# A nanobody against a bacterial cyclic diguanosine monophosphate-binding protein

Target, cyclic diguanosine monophosphate-binding protein: MDERRKFSRILFDTKARLFTESQVWETRILDLSLNGALVASPNDFSPEGNSLSLAFSLPESDVEVQMQTLIAHQKPGMIGLKCEHIDVESISHLRRMVELNLGDASLLNRELEHFIESHEKGD

Starting nanobody (both chains are numbered sequentially): QVQLQESGGGLVQAGDSLRLSCTTSGSTDNIALVGWFRQAPGEEREFGASILNGGSTNYADSVKGRFTISRDNAKNTVYLQMNSLKAEDTAVYYCAAVEVGIFLYNPEYHYWGQGTQVTVSS

Co-folded model of the target and the binder:
Amino acid sequence: MDERRKFSRILFDTKARLFTESQVWETRILDLSLNGALVASPNDFSPEGNSLSLAFSLPESDVEVQMQTLIAHQKPGMIGLKCEHIDVESISHLRRMVELNLGDASLLNRELEHFIESHEKGD
Amino acid sequence: QVQLQESGGGLVQAGDSLRLSCTTSGSTDNIALVGWFRQAPGEEREFGASILNGGSTNYADSVKGRFTISRDNAKNTVYLQMNSLKAEDTAVYYCAAVEVGIFLYNPEYHYWGQGTQVTVSS
């Protein structure tokens, strides 16, 4: 099993929020990668558009990670979110979490560094 | 490498209850979500209900209030309790599972059982 599956298991079933300026839903993370997230369908999910923020706290931490996303797919029980933006602070928190939980995950850390370089504007 | 097996289908009368079981085996550590679907002859497959490992559930409007999905993680089994059955509930019922870590934001139900027939007579 590769490091990507190990990464996904750390955040699996983590409580999360989907929100806009006017709407908020509670959900759970099913899968996360550098390109987006899979979350459980919230109750009464009726977004006004496709743009959503996704926020969740890292395990055993007050640190919150936030992604700006687009709804890419809605499937029975699940929503696929494409990551449009994640700030450098959130990426750094994810990297620290990986280091603390997986130890030497150098391949995953390299993927995170590549993700930061390819997704940041005017870094 | 994940196998799903439905059981508990059969012939019942309208108004009866029936409980379906879906047992998962194989490499189940990465299964995030199990769902129940149904398909009547000549129709497309219809979502009924889904449940996460942590117990959170989601239901289609057509079954809400009559069907209850639940799980027993010690037995790797997901149940669909169907109450107040109607003739229109007649279908082949399938369980299906979503594996995480492969299809991050474009999910599919990747594993399917072979189905169990439920027939509701009047």
């Amino acid at each position: 099993m590769d490091e990507r599956r190990k990464f996904s298991r750390i955040l699996f079933d983590t409580k999360a929020r989907l929100f806009t300026e006017s709407q908020v839903w509670e959900t759970r993370i099913l899968d996360l990668s550098l390109n987006g997230a899979l979350v459980a369908s919230p109750n009464d999910f009726s977004p006004e558009g496709n743009s959503l923020s996704l926020a969740f706290s890292l395990p055993e931490s007050d640190v919150e990670v936030q992604m700006q996303t687009l709804i890419a797919h809605q499937k029975p029980g699940m929503i696929g979110l494409k990551c449009e933006h994640i700030d450098v602070e959130s990426i750094s928190h994810l990297r620290r979490m990986v280091e603390l939980n997986l130890g030497d995950a150098s391949l995953l850390n390299r993927e995170l560094e590549h993700f930061i370089e390819s997704h940041e504007k005017g870094d | 490498q994940v196998q799903l097996q439905e059981s508990g289908g059969g012939l019942v009368q309208a108004g009866d209850s029936l409980r379906l079981s879906c047992t998962t085996s194989g490499s189940t550590d990465n299964i995030a979500l199990v769902g129940w679907f149904r398909q009547a002859p000549g129709e497309e497959r219809e979502f009924g209900a889904s449940i996460l490992n942590g117990g959170s559930t989601n239901y289609a409007d057509s079954v809400k209030g009559r069907f209850t999905i639940s799980r027993d993680n010690a037995k790797n089994t997901v149940y669909l309790q169907m109450n107040s059955l109607k003739a229109e509930d007649t279908a082949v019922y399938y369980c299906a599972a979503v594996e995480v870590g492969i299809f991050l934001y474009n999910p599919e139900y990747h594993y399917w059982g072979q189905g169990t027939q439920v027939t509701v007579s009047s």

All structures and outcomes here are computed predictions, not experimental measurements.

## Around target P76 and F12

Y109F, in CDR3, is predicted to bind more weakly than the starting design. Binder Y109 packs against target P76 and M78 and hydrogen bonds to the P76 backbone. The variant has no reliable pose, but phenylalanine lacks the hydroxyl, so losing that bond is a likely cause. The starting sequence remains the working design.

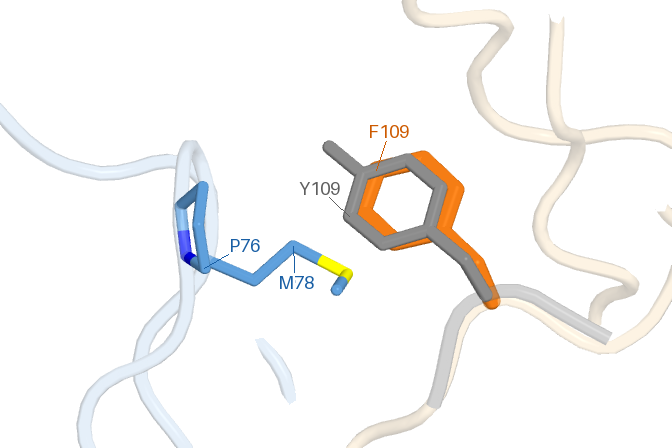
Y109F beside target P76 and M78, with the old side chain gray, the new one orange and target residues blue. The close-ups each come from a single predicted structure, whose polar contacts are dashed; some don't hold up in repeat predictions, and the text doesn't count them.

With N53R in CDR2, predicted binding is about the same. Both side chains rest against target F12, and the added charge finds no partner. The edit is not kept.

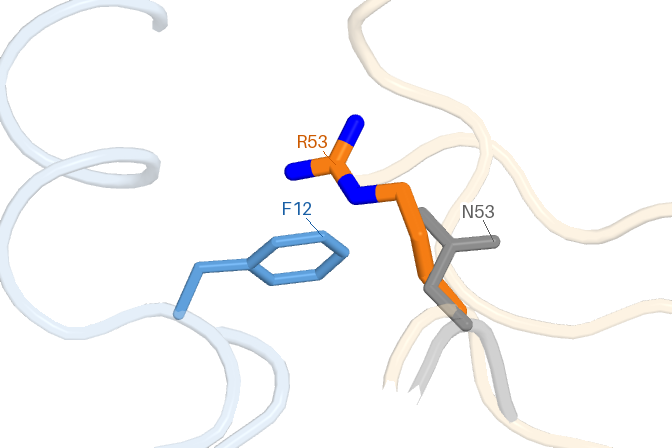
N53R beside target F12.

V100L, in CDR3, is predicted to bind more tightly. Valine only grazes target R5, L30 and D31, whereas leucine packs against S8, R9 and F12. Its extra reach probably buries more nonpolar surface where the target's helix meets F12. This becomes the working design.

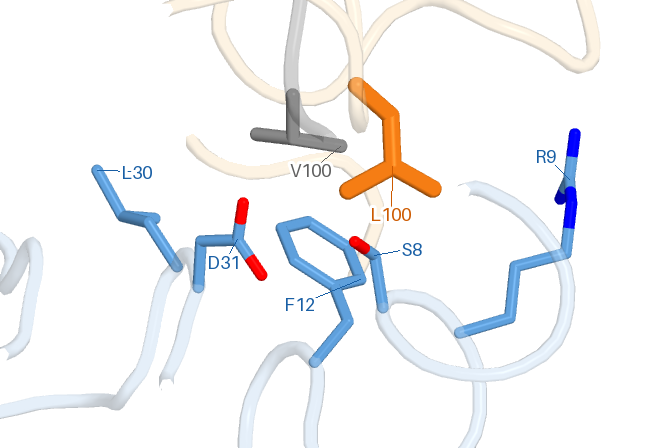
V100L with target S8, R9, F12, L30 and D31.

## Target H73 and the strand carrying R28

N106D/Y109F, both in CDR3, is predicted to bind much more weakly and is dropped. Binder N106 lies against target H73, and Y109 bonds to the P76 backbone. The variant cannot be placed with confidence, and with Y109F also present, the cost of the new negative charge is unclear.

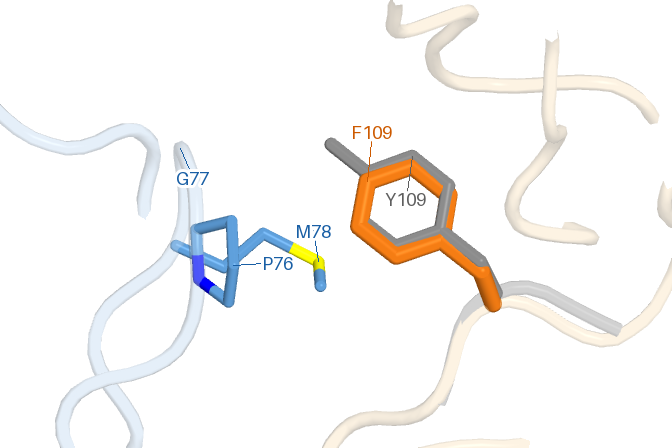
Y109F with target P76, G77 and M78.

Tighter binding is predicted for S56T/Y105F. In CDR2, serine barely reaches target R28, while threonine, with its added methyl, packs against it. In CDR3, Y105 rests on target N35, but F105 has no consistent partner. Packing on target H73 passes from binder N106 to P107. Neither edit is tested alone, and both join the working design.

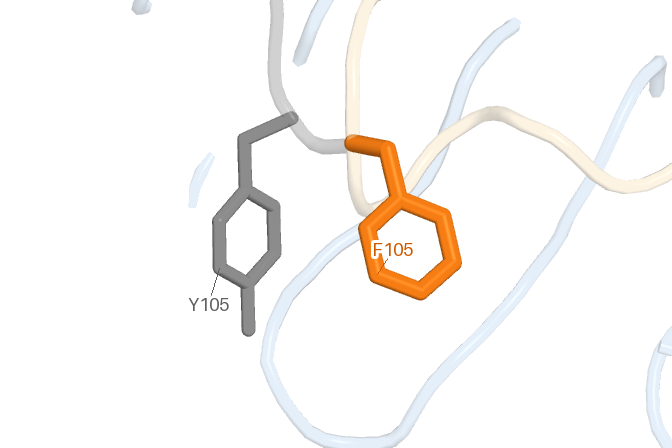
Y105F, with the old binder laid onto the new pose and no target residue close enough to be drawn.

L33D/L52Y is predicted to bind far more weakly and is set aside. Binder L33 in CDR1 packs on target M78, and L52 in CDR2 covers R28, L30 and A40. No dependable pose emerges. A charge beside methionine or a bulky ring in place of leucine could each disrupt this largely nonpolar packing.

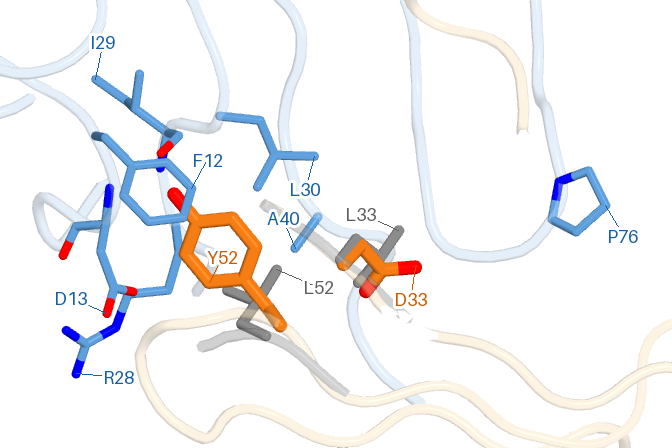
L52Y and L33D laid onto the earlier design's pose, with target residues including R28, L30, A40 and P76.

## The target's R5 helix and N43 loop

For N30R/N58D, much weaker binding is predicted, and the pair is discarded. Binder N30 in CDR1 hydrogen bonds to target R5 and R9, while N58 in CDR2 bonds to N43 and the S41 backbone. The variant's placement is uncertain. Arginine could repel the target's arginines, and aspartate cannot donate hydrogen bonds as asparagine does.

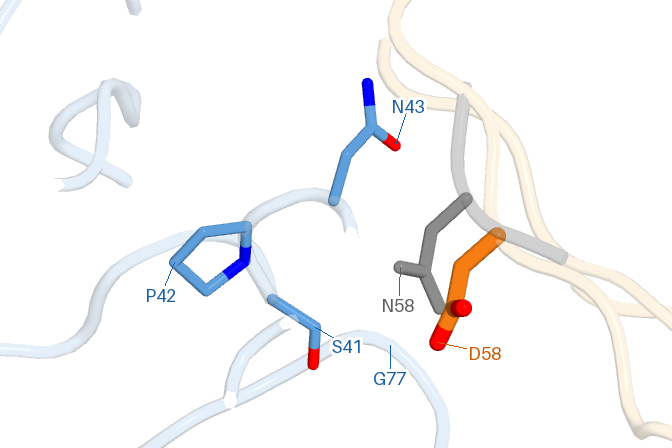
N58D with target S41, P42, N43 and G77.

E99P, in CDR3, leaves predicted binding essentially unchanged. Glutamate packs and forms a salt bridge with target R5; proline makes no lasting contact, while binder F105 gains packing on target N35. The salt bridge seems dispensable, though compensation is possible. The working design keeps E99.

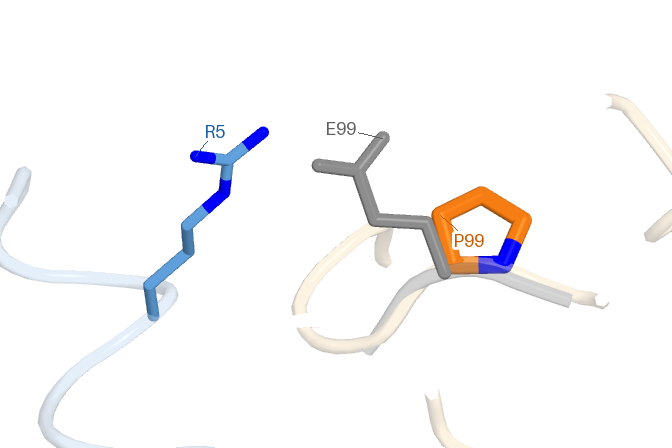
E99P beside target R5.

G101S, also in CDR3, is predicted to bind much more weakly. Glycine skims target R4, S8 and D31, and serine hardly meets R5. Nearby, binder L100 loses its packing on target S8 and R9, and E99 its packing on R5. The loop may need glycine's flexibility or small size to seat these neighbors, so G101 stays.

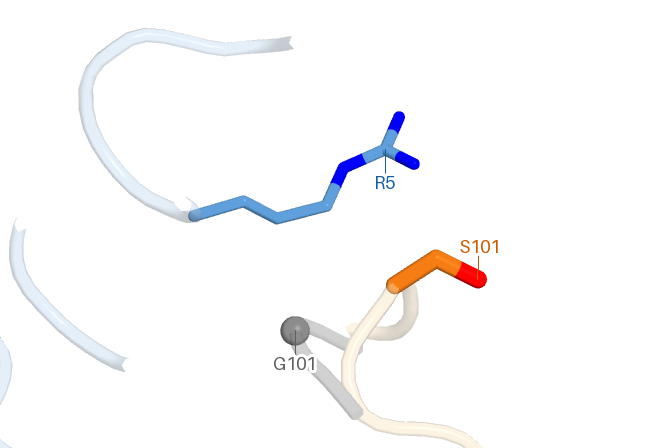
G101S near target R5, with the old binder laid onto the new pose.

N58Q/Y109F brings a large predicted weakening and is not adopted. Binder Q58 packs on target S41 but lacks asparagine's hydrogen bonds to S41 and N43. F109 still packs on target P76 and M78, without the backbone bond. Binder N30 and E99 also stop packing on target R5. Packing seems a poor substitute for these hydrogen bonds, though the two edits' costs cannot be separated.

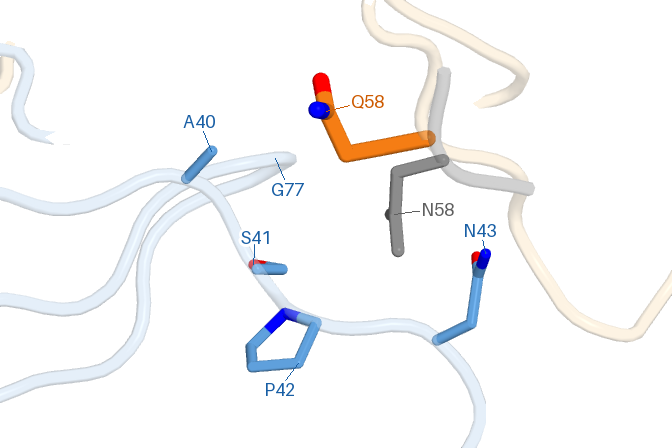
N58Q with target A40, S41, P42, N43 and G77.

## CDR2 and CDR3 along the target's strands

G54R/Y109F is predicted to bind far more weakly and is left behind. Binder G54 in CDR2 only brushes target D13, and Y109 bonds to the P76 backbone. Arginine could in principle pair with D13, but there is no trustworthy pose to show it, and Y109F obscures its effect.

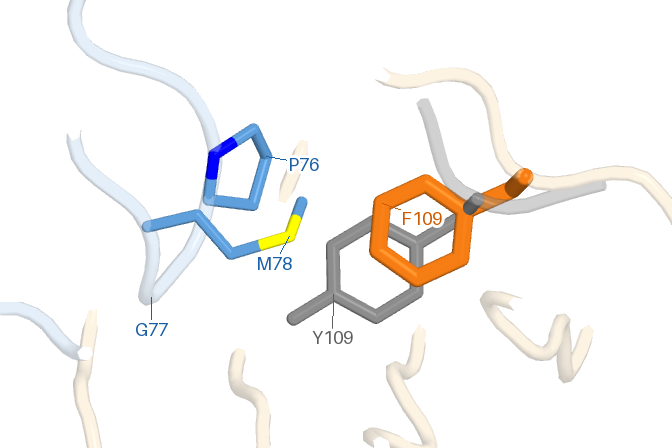
Y109F near target P76, G77 and M78.

Predicted binding is much weaker with L100Y/E108T, both in CDR3. Tyrosine keeps leucine's packing on target R9 and F12 but loses S8, and threonine gives up the salt bridge to target K75. Binder L104 and F105 gain contacts with target A37 and N35, while L52 and T56 leave R28 and N58 loses its S41 bond. This suggests a shifted binder, which either edit could cause. Neither is kept.

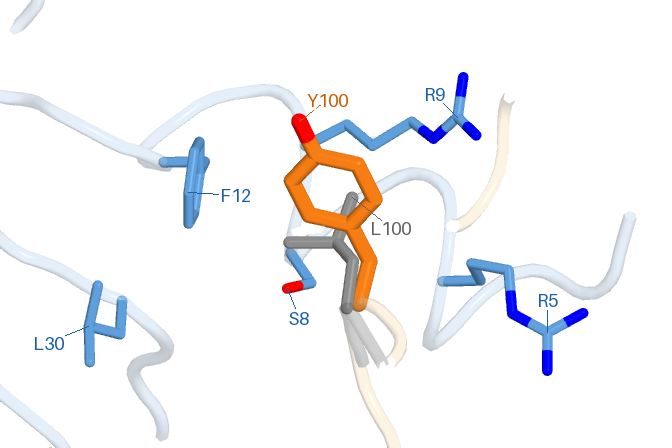
L100Y with target R5, S8, R9, F12 and L30.

L100Y/P107L is predicted to bind much more weakly and is dropped. Binder L100 packs on target S8, R9 and F12, and P107 in CDR3 on L38 and H73. Both replacements are larger and might crowd these sites, but the pose is too uncertain to tell.

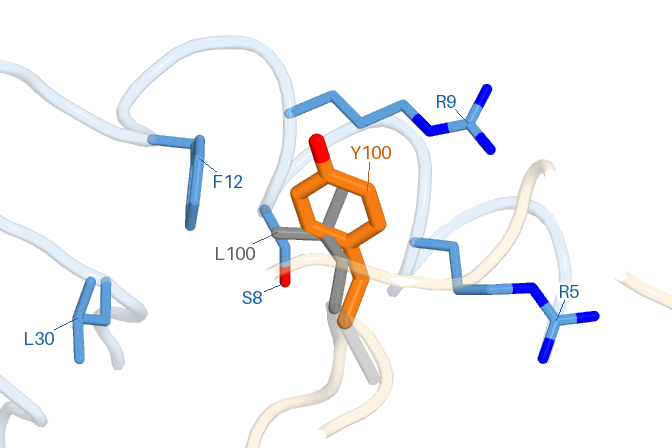
L100Y near target R5, S8, R9, F12 and L30.

With Y59K/P107I, the nanobody is predicted to bind far more weakly, so the working design stands. Binder Y59 in CDR2 bonds to target N43 through its backbone, which lysine could also do. Isoleucine removes the rigid proline ring against target L38 and H73. Without a reliable pose, the cause stays open.

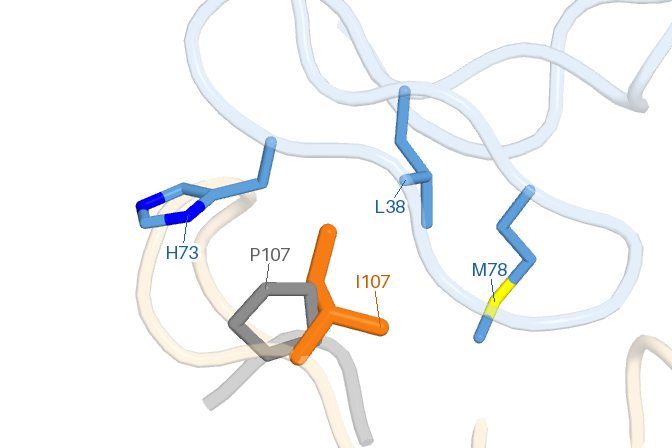
P107I with target L38, H73 and M78.

S50R, in CDR2, is predicted to bind much more weakly and is not retained. Serine scarcely contacts target G77, whereas arginine packs on it and bonds to the S41 and G77 backbones. Binder L104 gains packing on target S33 and A37, but T56 loses packing on R28, and E99 on R5. The long side chain may make its bonds at the expense of the overall fit.

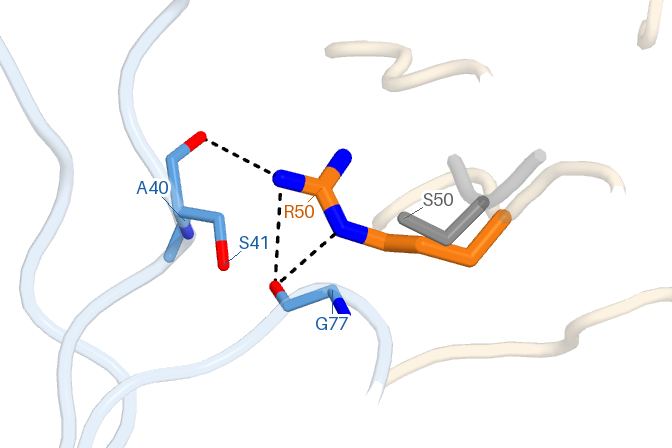
S50R with target A40, S41 and G77.

Much weaker binding is predicted for P107R, which is discarded. Proline packs on target L38 and H73, arginine on L38 and M78. Binder F105 picks up target L81 and K82, while T56 and E99 lose their packing on R28 and R5. Every variant replacing P107 fares poorly, which suggests that its compact ring shapes CDR3, although only arginine is tested alone.

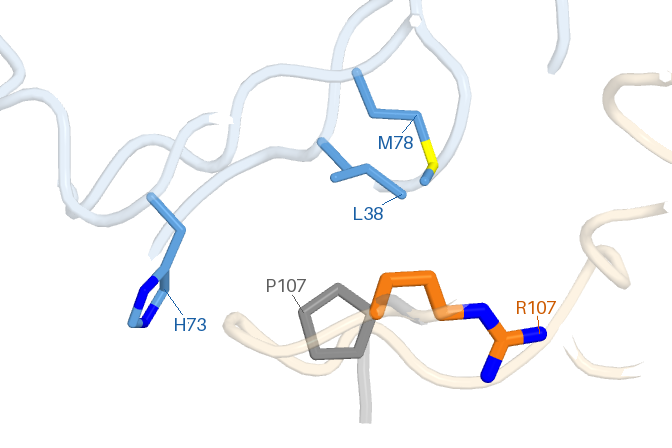
P107R with target L38, H73 and M78.

## The middle of CDR3

T57N/L104S is predicted to bind more tightly. In CDR2, position 57 keeps its backbone bond to target N43. In CDR3, leucine grazes target R4 and S33, and serine grazes L38. Binder F105 now packs on target N35, A72 and L81, although E99 loses packing on R5, and P107 on H73. Removing a poorly buried leucine may let the loop settle, but neither edit is isolated. Both enter the working design.

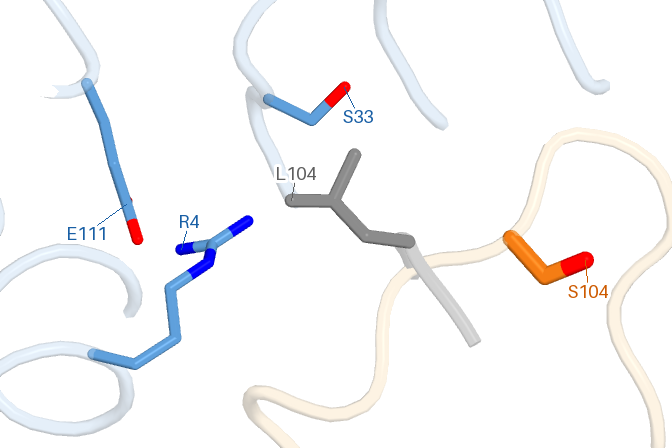
L104S with target R4, S33 and E111.

For L100Y/F103N, predicted binding is far weaker, and the pair is not kept. Tyrosine gains a hydrogen bond to target R9 but loses F12 packing and the backbone bond to R5. Binder F103 covers target D31, S33, G36, A37 and L38, where asparagine holds no stable contact. Binder N106 also loses its bond to target K75. Small gains, including a bond from binder S104 to target S33, apparently cannot compensate. Losing the broadly packed ring is a plausible cause, but L100Y may contribute.

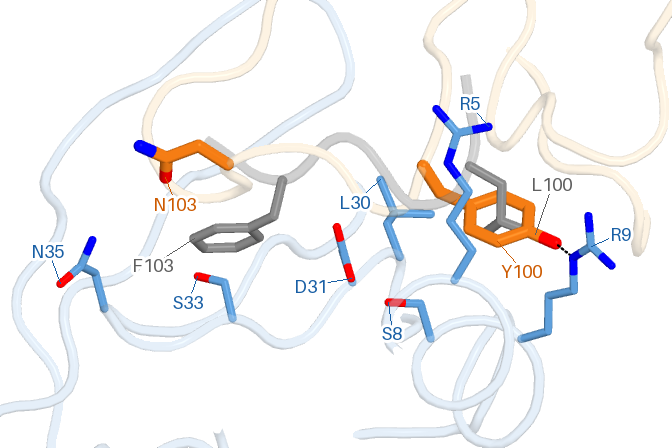
L100Y and F103N with target R5, S8, R9, L30, D31, S33 and N35.

## The whole interface

The best design carries S56T/T57N/V100L/L104S/Y105F. It is predicted to bind much more tightly than the start, with moderate confidence in its interface.

Final nanobody: QVQLQESGGGLVQAGDSLRLSCTTSGSTDNIALVGWFRQAPGEEREFGASILNGGTNNYADSVKGRFTISRDNAKNTVYLQMNSLKAEDTAVYYCAAVELGIFSFNPEYHYWGQGTQVTVSS

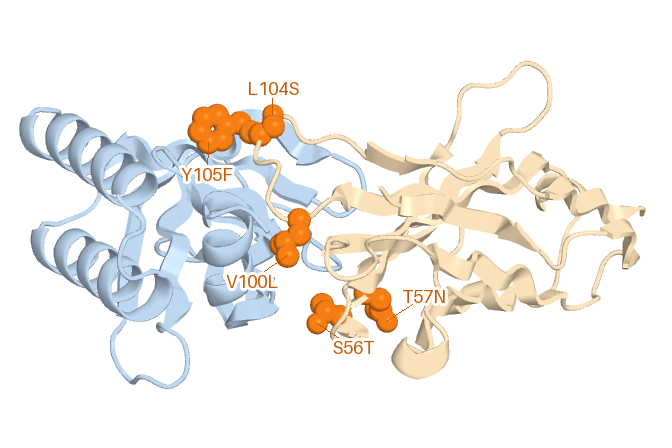
The final complex, with the target pale blue, the binder pale orange and side chains that differ from the start as orange spheres.

The predictions favor close nonpolar packing supported by well-placed hydrogen bonds. Single edits give the clearest guidance for the binder: leucine at 100 against target S8, R9 and F12, glycine at 101, proline at 107 by target L38, tyrosine at 109 for the P76 backbone, and a small residue at 50.

Paired edits and modelled contacts support the rest less directly. They favor binder F103 and F105 over the target's strands, leucines at 33 and 52 against target M78 and L30, and T56 against R28. Neutral asparagines at binder 30 and 58 suit target R9 and the S41–N43 loop. Binder N57 and S104 are supported only together, while positions 53 and 99 each tolerate the one substitution tried.

Avoid arginine at binder 50 or 107, serine at 101 and phenylalanine at 109. Treat tyrosine at 100 with caution, since every pair containing it is predicted to bind much more weakly. On this target, the predictions favor a new contact only when the surrounding fit holds up.